Scientist: A phenylalanine sits beside a proline in a loop of our target, a CoA-binding domain-containing protein, and a nanobody is modelled against that loop.

The target sequence is: MRSAQQLLADANVIAVVGASREPYKPSHTVPLQMLRHGWRIIPVNPFVDEIFGVPTVPTLADLTEPVDLVTIFRPSRDAVEIVRQAAAIKAPAVWLQSGIASTEAKRIAEEAGMDYVQDRCMAVERAVAQLTKLP

The starting nanobody is: DVQLVESGGGLVQAGGSLRLSCAASGFTISSTSVYWGRQAPGKGREWVSGIFWIGGRTYYADSVKGRFTISRDNAKNTLYLQMNNLKPEDTALYYCARPDENVWGKFYWGQGTQVTVSS

This is the structural model for those sequences.
């Protein structure tokens, strides 16, 4: 199982479940920071047509390209279903953001052979490791 | 009560057209995202088309782009799917749906209307 910083170093394409248009929420600011440092970000939201100037997809099943990492900005009670959906699309890793944790989601991810991170801010881990995908 | 009632399905020859309707009650169709999905025999459900609530972008699955057109009539509280140049692989039970505002990944679905495209 890869560490959080190894996952970010390896990943280029990140799907963001529960991305938000609200500019001060972590579900906006964290993915935006990753985008600004060169990651490809695909927002997943059935209600909003685009975020950060990037078209959304309504569900993970609607992704038209493989993703390296699925990150989750939904409450812990939603994590199990989202991890199941990530397993169904054969995502190699899932990452539950700060304050989001689920023992059952972890079990499902591990059973499906996915790398698993919970309760950690992706933007903080990027910054600590000084990772970038910019030239 | 939230209800979605589909109509307009039937048997049609390949290359033909059908227009599906979805009458909504218990909510205002313009106040949420709305979608058409389909399920072919022995297959899982797939989204076909949708209108996002915020921003209003229309979404189409690659398999139907250029052939299907989603629209709605807010005065009639009704969603439409115009299906042109139909192919046998479009044969499916077609549903309209809206996402649940409180439970992520949950949708309200209609009962569906059958579309059968003969070769």

How do they meet?

Colleague: Numbering each chain sequentially, without an antibody scheme, that pair is target Phe47 and Pro46. All three of the binder's CDR loops reach them, and the target's acidic Asp49 lies alongside. The structures and outcomes here are all computed predictions, not measurements.

Scientist: What happens with binder replacements Ser33Gly in CDR1 and Gly56Arg in CDR2?

Colleague: Together they are predicted to impair binding. Ser33 hydrogen-bonds to the backbone of target Pro46 and Gly56 grazes target Asp49, but the variant has no reliable pose. Either replacement could be responsible.

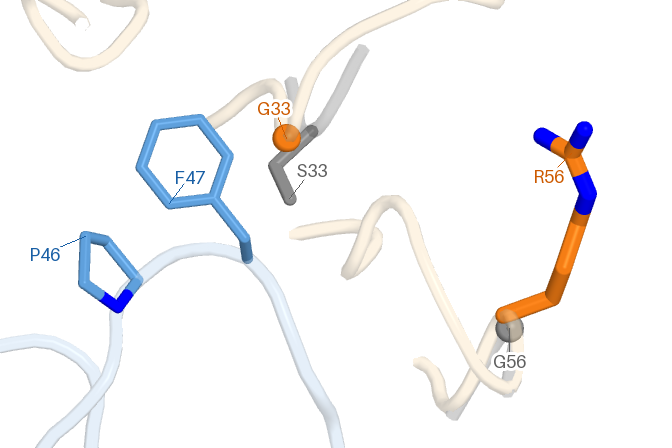
Ser33Gly and Gly56Arg near target Pro46 and Phe47, with old side chains gray, new ones orange and target residues blue. In every panel, a dashed line is a polar contact in that particular model; the text follows the consensus of the predictions, so the two can differ.

Scientist: And Phe52Met, in CDR2?

Colleague: That design is a poorer predicted binder. The ring rests against target Pro46, Phe47, Val48, Asp49 and Pro58. With methionine the placement is uncertain, perhaps because a flexible chain cannot supply that broad, flat surface.

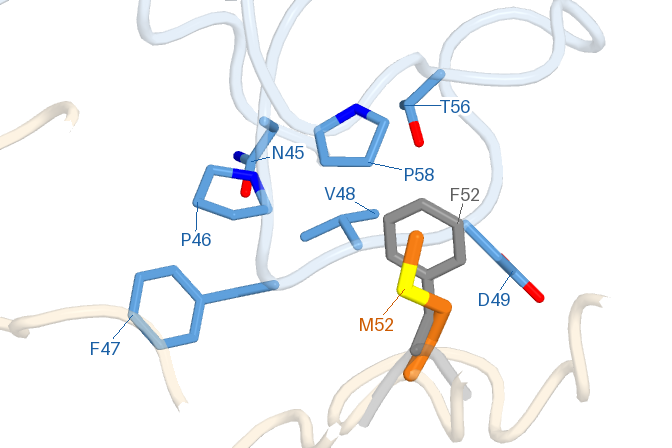
Phe52Met beside target Pro46 through Asp49 and Pro58.

Scientist: What about Tyr59Lys in CDR2 with Pro99Val in CDR3?

Colleague: By the model, it is less likely to bind. Tyr59 has no consistent target contact, whereas Pro99 lies against target Pro46 and Phe47. That makes losing the proline the likelier cause, though neither replacement is isolated and no clear pose emerges.

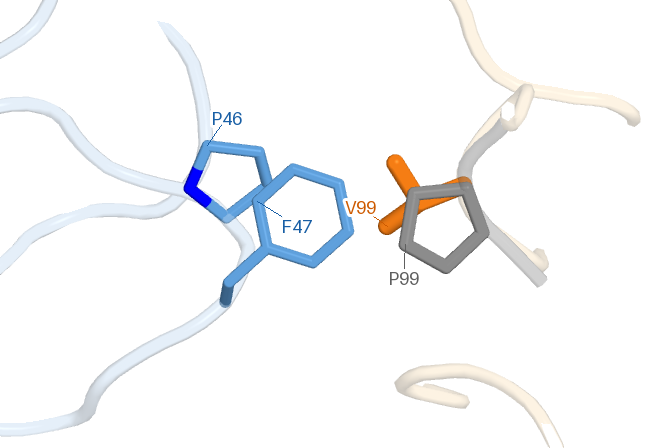
Pro99Val beside target Pro46 and Phe47.

Scientist: How does Ile54Phe, in CDR2, fare?

Colleague: It is predicted to impair binding. Ile54 touches target Val48, and its backbone hydrogen-bonds to those of target Phe47 and Asp49. The variant cannot be placed reliably; a ring may be too bulky here.

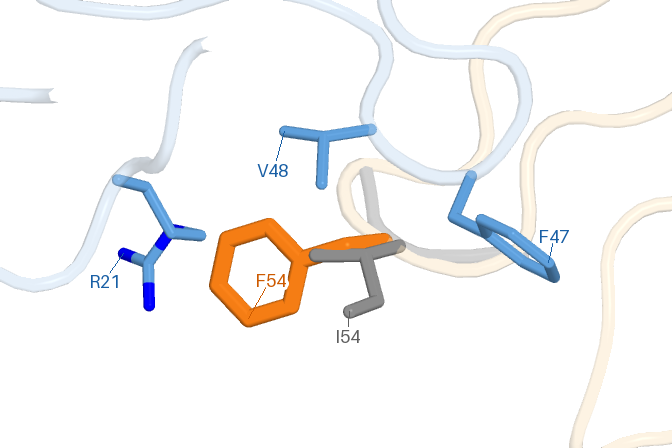
Ile54Phe near target Arg21, Phe47 and Val48.

Scientist: And Ile54Ser?

Colleague: This is a better predicted binder and becomes the current lead. Serine trades isoleucine's contacts for a hydrogen bond to target Arg21, and binder Ser33 gains one to the backbone of target Phe47. Meanwhile, binder Trp53 loses its hold on Phe47, and binder Phe52 leaves target Pro46. A small polar residue may let the loop settle more comfortably despite those losses.

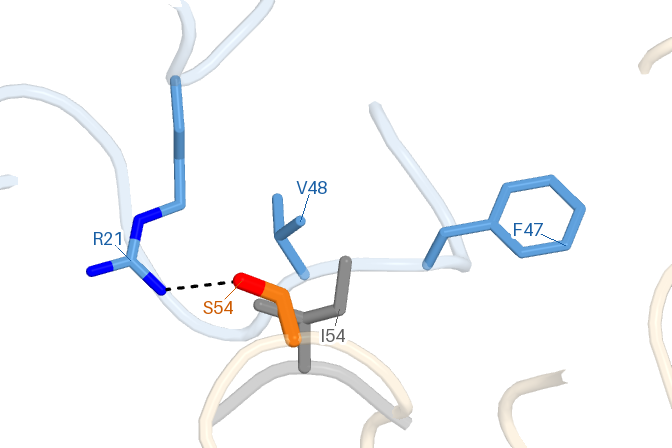
Ile54Ser near target Arg21, Phe47 and Val48.

Scientist: With Ser54 in place, what does Arg57Ser do in the same loop?

Colleague: It is predicted to improve binding greatly, and carries forward. Arginine forms salt bridges with target Asp49 and Glu50, while serine simply hydrogen-bonds to Asp49. Binder Ser33 and Trp104 also gain packing against target Phe47. Exposed salt bridges often yield little, and the shorter chain may allow a closer fit.

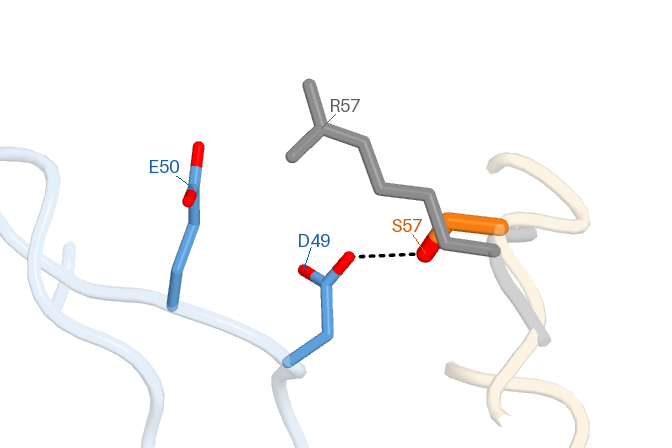
Arg57Ser beside target Asp49 and Glu50.

Scientist: What about Tyr35Val, in CDR1?

Colleague: That design is far less likely to bind than the current lead, by the model. Tyrosine hydrogen-bonds to the backbone of target Pro46 and leans on target Pro58. No dependable pose remains with valine, which lacks the hydroxyl and probably the reach.

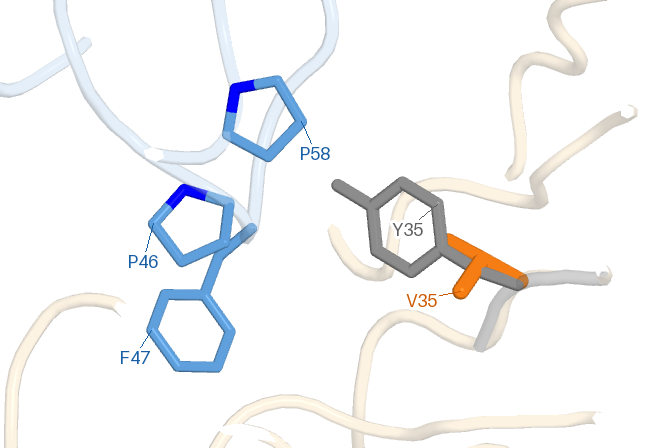
Tyr35Val overlaid on the earlier pose, with target Pro46, Phe47 and Pro58.

Scientist: And Ser33Leu with Ser57Glu?

Colleague: They make a much poorer predicted binder, with no settled pose. In the current lead, Ser33 touches target Phe47 and bonds to its backbone, while Ser57 bonds to target Asp49. Leucine might crowd the ring, or glutamate might repel the aspartate.

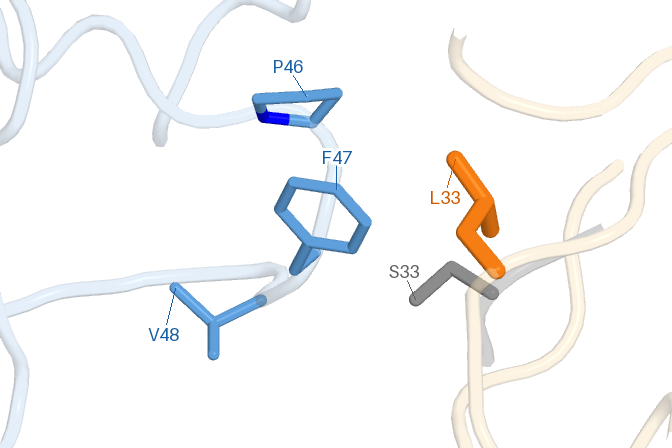
Ser33Leu overlaid on the earlier pose, with target Pro46, Phe47 and Val48.

Scientist: What comes of Phe52Arg with Gly105Thr, the latter in CDR3?

Colleague: The pair is predicted to impair binding severely. Phe52 covers target Val48 and Asp49, and Gly105 just brushes target Thr59 and Gln85. The variant's arrangement is unresolved. A charge against valine could be costly, as could a branched residue where glycine allows flexibility.

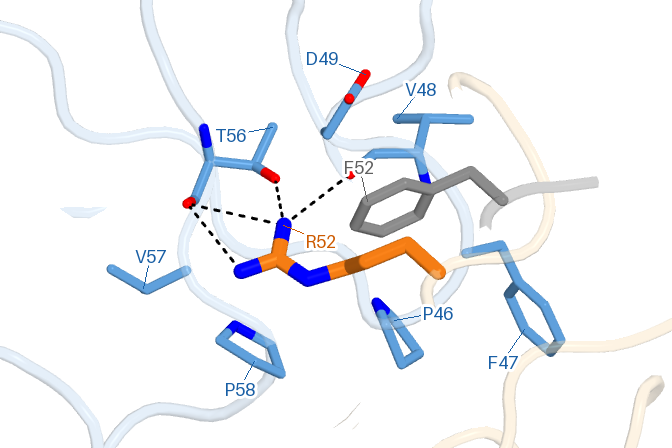
Phe52Arg among target Pro46 through Asp49 and Thr56 through Pro58.

Scientist: And Thr32Asn, in CDR1, with Phe52Lys?

Colleague: By the model, this is far less likely to bind, and it has no trustworthy pose. Thr32 only skims target Phe47, so I suspect the loss of Phe52's packing against target Val48 and Asp49, though the effects cannot be separated.

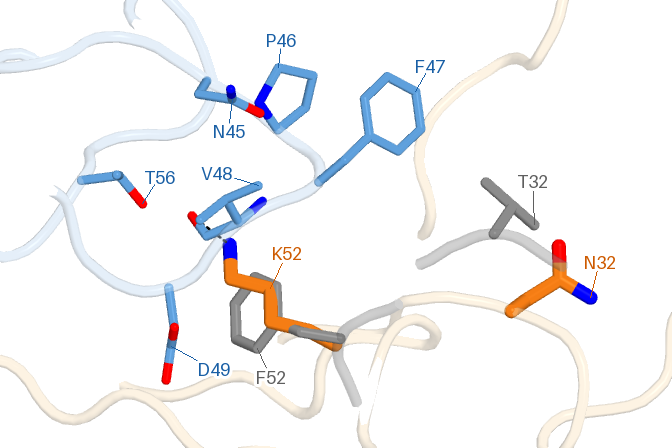
Phe52Lys and Thr32Asn near target Asn45 through Asp49.

Scientist: How about Val103Thr and Gly105Ala, both in CDR3?

Colleague: The result is a much poorer predicted binder. Position 103 shifts its faint contact from target Glu81 to Asp78, and the Ala105 backbone bonds to target Gln85. Binder Ser33 and Ser54 gain contacts along the target's Phe47 loop. However, binder Trp104 loses its backbone bond to Gln85, and binder Lys106 its salt bridge to Glu81. Disturbing CDR3 may outweigh the gains.

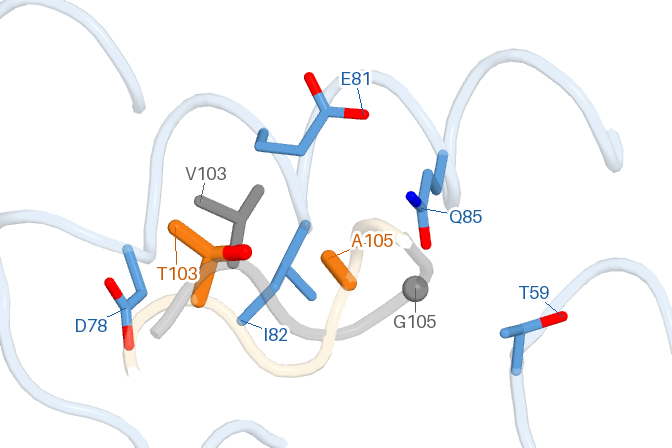
Gly105Ala and Val103Thr near target Thr59, Asp78, Glu81 and Gln85.

Scientist: What about Ser33Ala with Val103Gln?

Colleague: This design is more likely to bind, by the model, and becomes the current lead. Alanine keeps the packing against target Phe47 without serine's hydrogen bond. Gln103 has no steady contact, where valine grazes target Glu81, and binder Trp104 loses its backbone bond to target Gln85. These contacts do not explain the gain, and neither replacement can take sole credit.

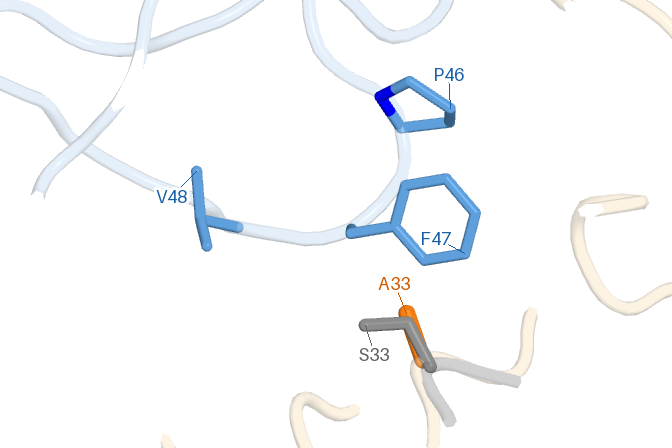
Ser33Ala beside target Pro46, Phe47 and Val48.

Scientist: And Pro99Phe with Trp104Tyr, in CDR3?

Colleague: They are predicted to impair binding sharply. Pro99 meets target Pro46 and Phe47, while Trp104 spreads across those and target Val17, Gly18, Asn45, Arg74 and Ile82. The variant lacks a convincing pose. Tyrosine may underfill that surface, or phenylalanine may overcrowd the proline's place.

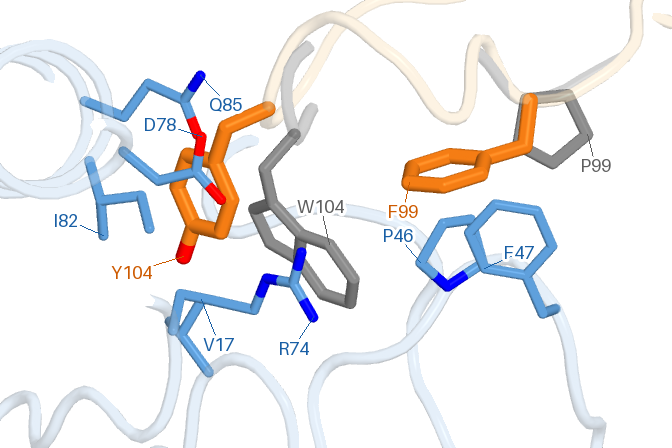
Trp104Tyr and Pro99Phe overlaid on the earlier pose, with target Val17, Pro46, Phe47, Arg74 and Ile82.

Scientist: What does Phe52Tyr do?

Colleague: It gives a poorer predicted binder. Both rings contact target Phe47, Val48 and Asp49, so the contacts offer no explanation. The added hydroxyl may lose water without finding a partner.

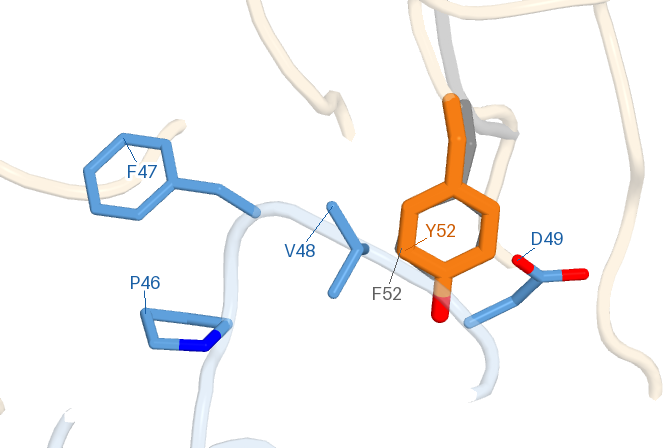
Phe52Tyr beside target Pro46 through Asp49.

Scientist: And Phe52Leu?

Colleague: By the model, that design is far less likely to bind. Leucine still touches target Val48 and Asp49 but misses Phe47, and binder Ser57 loses its hydrogen bond to Asp49. Being hydrophobic seems insufficient here; the ring's shape probably matters too.

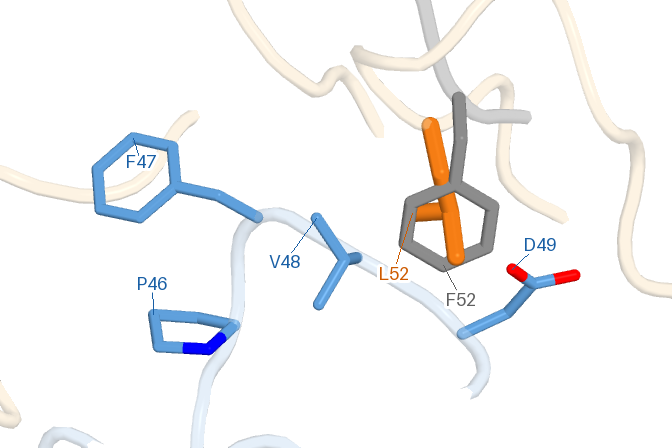
Phe52Leu beside target Pro46 through Asp49.

Scientist: What about Tyr35Leu?

Colleague: It is predicted to impair binding greatly, leaving the pose uncertain. Like valine, leucine cannot make tyrosine's hydrogen bond to target Pro46, and it may fit less well against target Pro58.

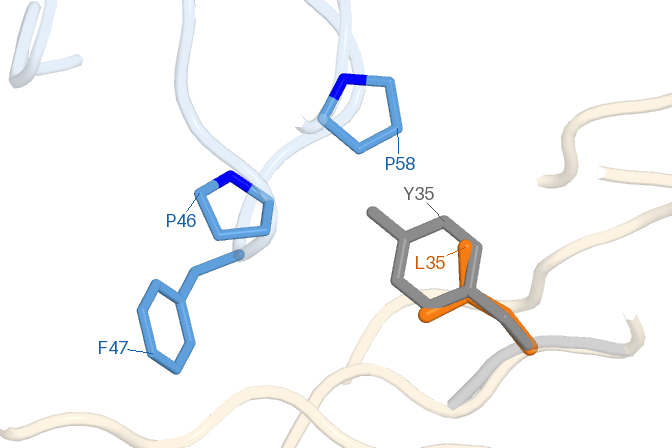
Tyr35Leu overlaid on the earlier pose, with target Pro46, Phe47 and Pro58.

Scientist: Which design comes out best overall?

Colleague: The one carrying Ser33Ala, Ile54Ser, Arg57Ser and Val103Gln. It is a far better predicted binder than the start, with a confidently modelled interface.

Its sequence is: DVQLVESGGGLVQAGGSLRLSCAASGFTISSTAVYWGRQAPGKGREWVSGIFWSGGSTYYADSVKGRFTISRDNAKNTLYLQMNNLKPEDTALYYCARPDENQWGKFYWGQGTQVTVSS

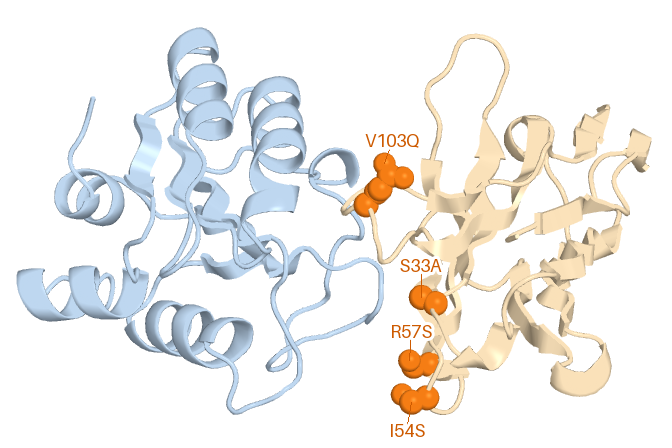
The final complex, with the target pale blue, the binder pale orange and side chains that differ from the start as orange spheres.

Scientist: So what does this target want from a binder?

Colleague: The predictions favor enclosing target Pro46 and Phe47 with rings: binder Tyr35 with its hydrogen-bonding hydroxyl, the unsubstituted Phe52, the compact Pro99 and the broad Trp104, supported by Phe107. Around them, they favor small binder residues, with alanine at 33 and serines at 54 and 57. At the edges, binder framework Trp47 bonds to target Asp62 and binder Lys106 pairs with target Glu81, though neither is varied here.

They disfavor valine or leucine at binder position 35, every replacement tried at 52, and phenylalanine at 54. Added bulk at 33, 99 or 105 and a smaller ring at 104 also look risky, on the weaker evidence of paired replacements. Even beside the target's acidic Asp49 and Glu50, they favor a short hydrogen-bonding side chain over a long positive one.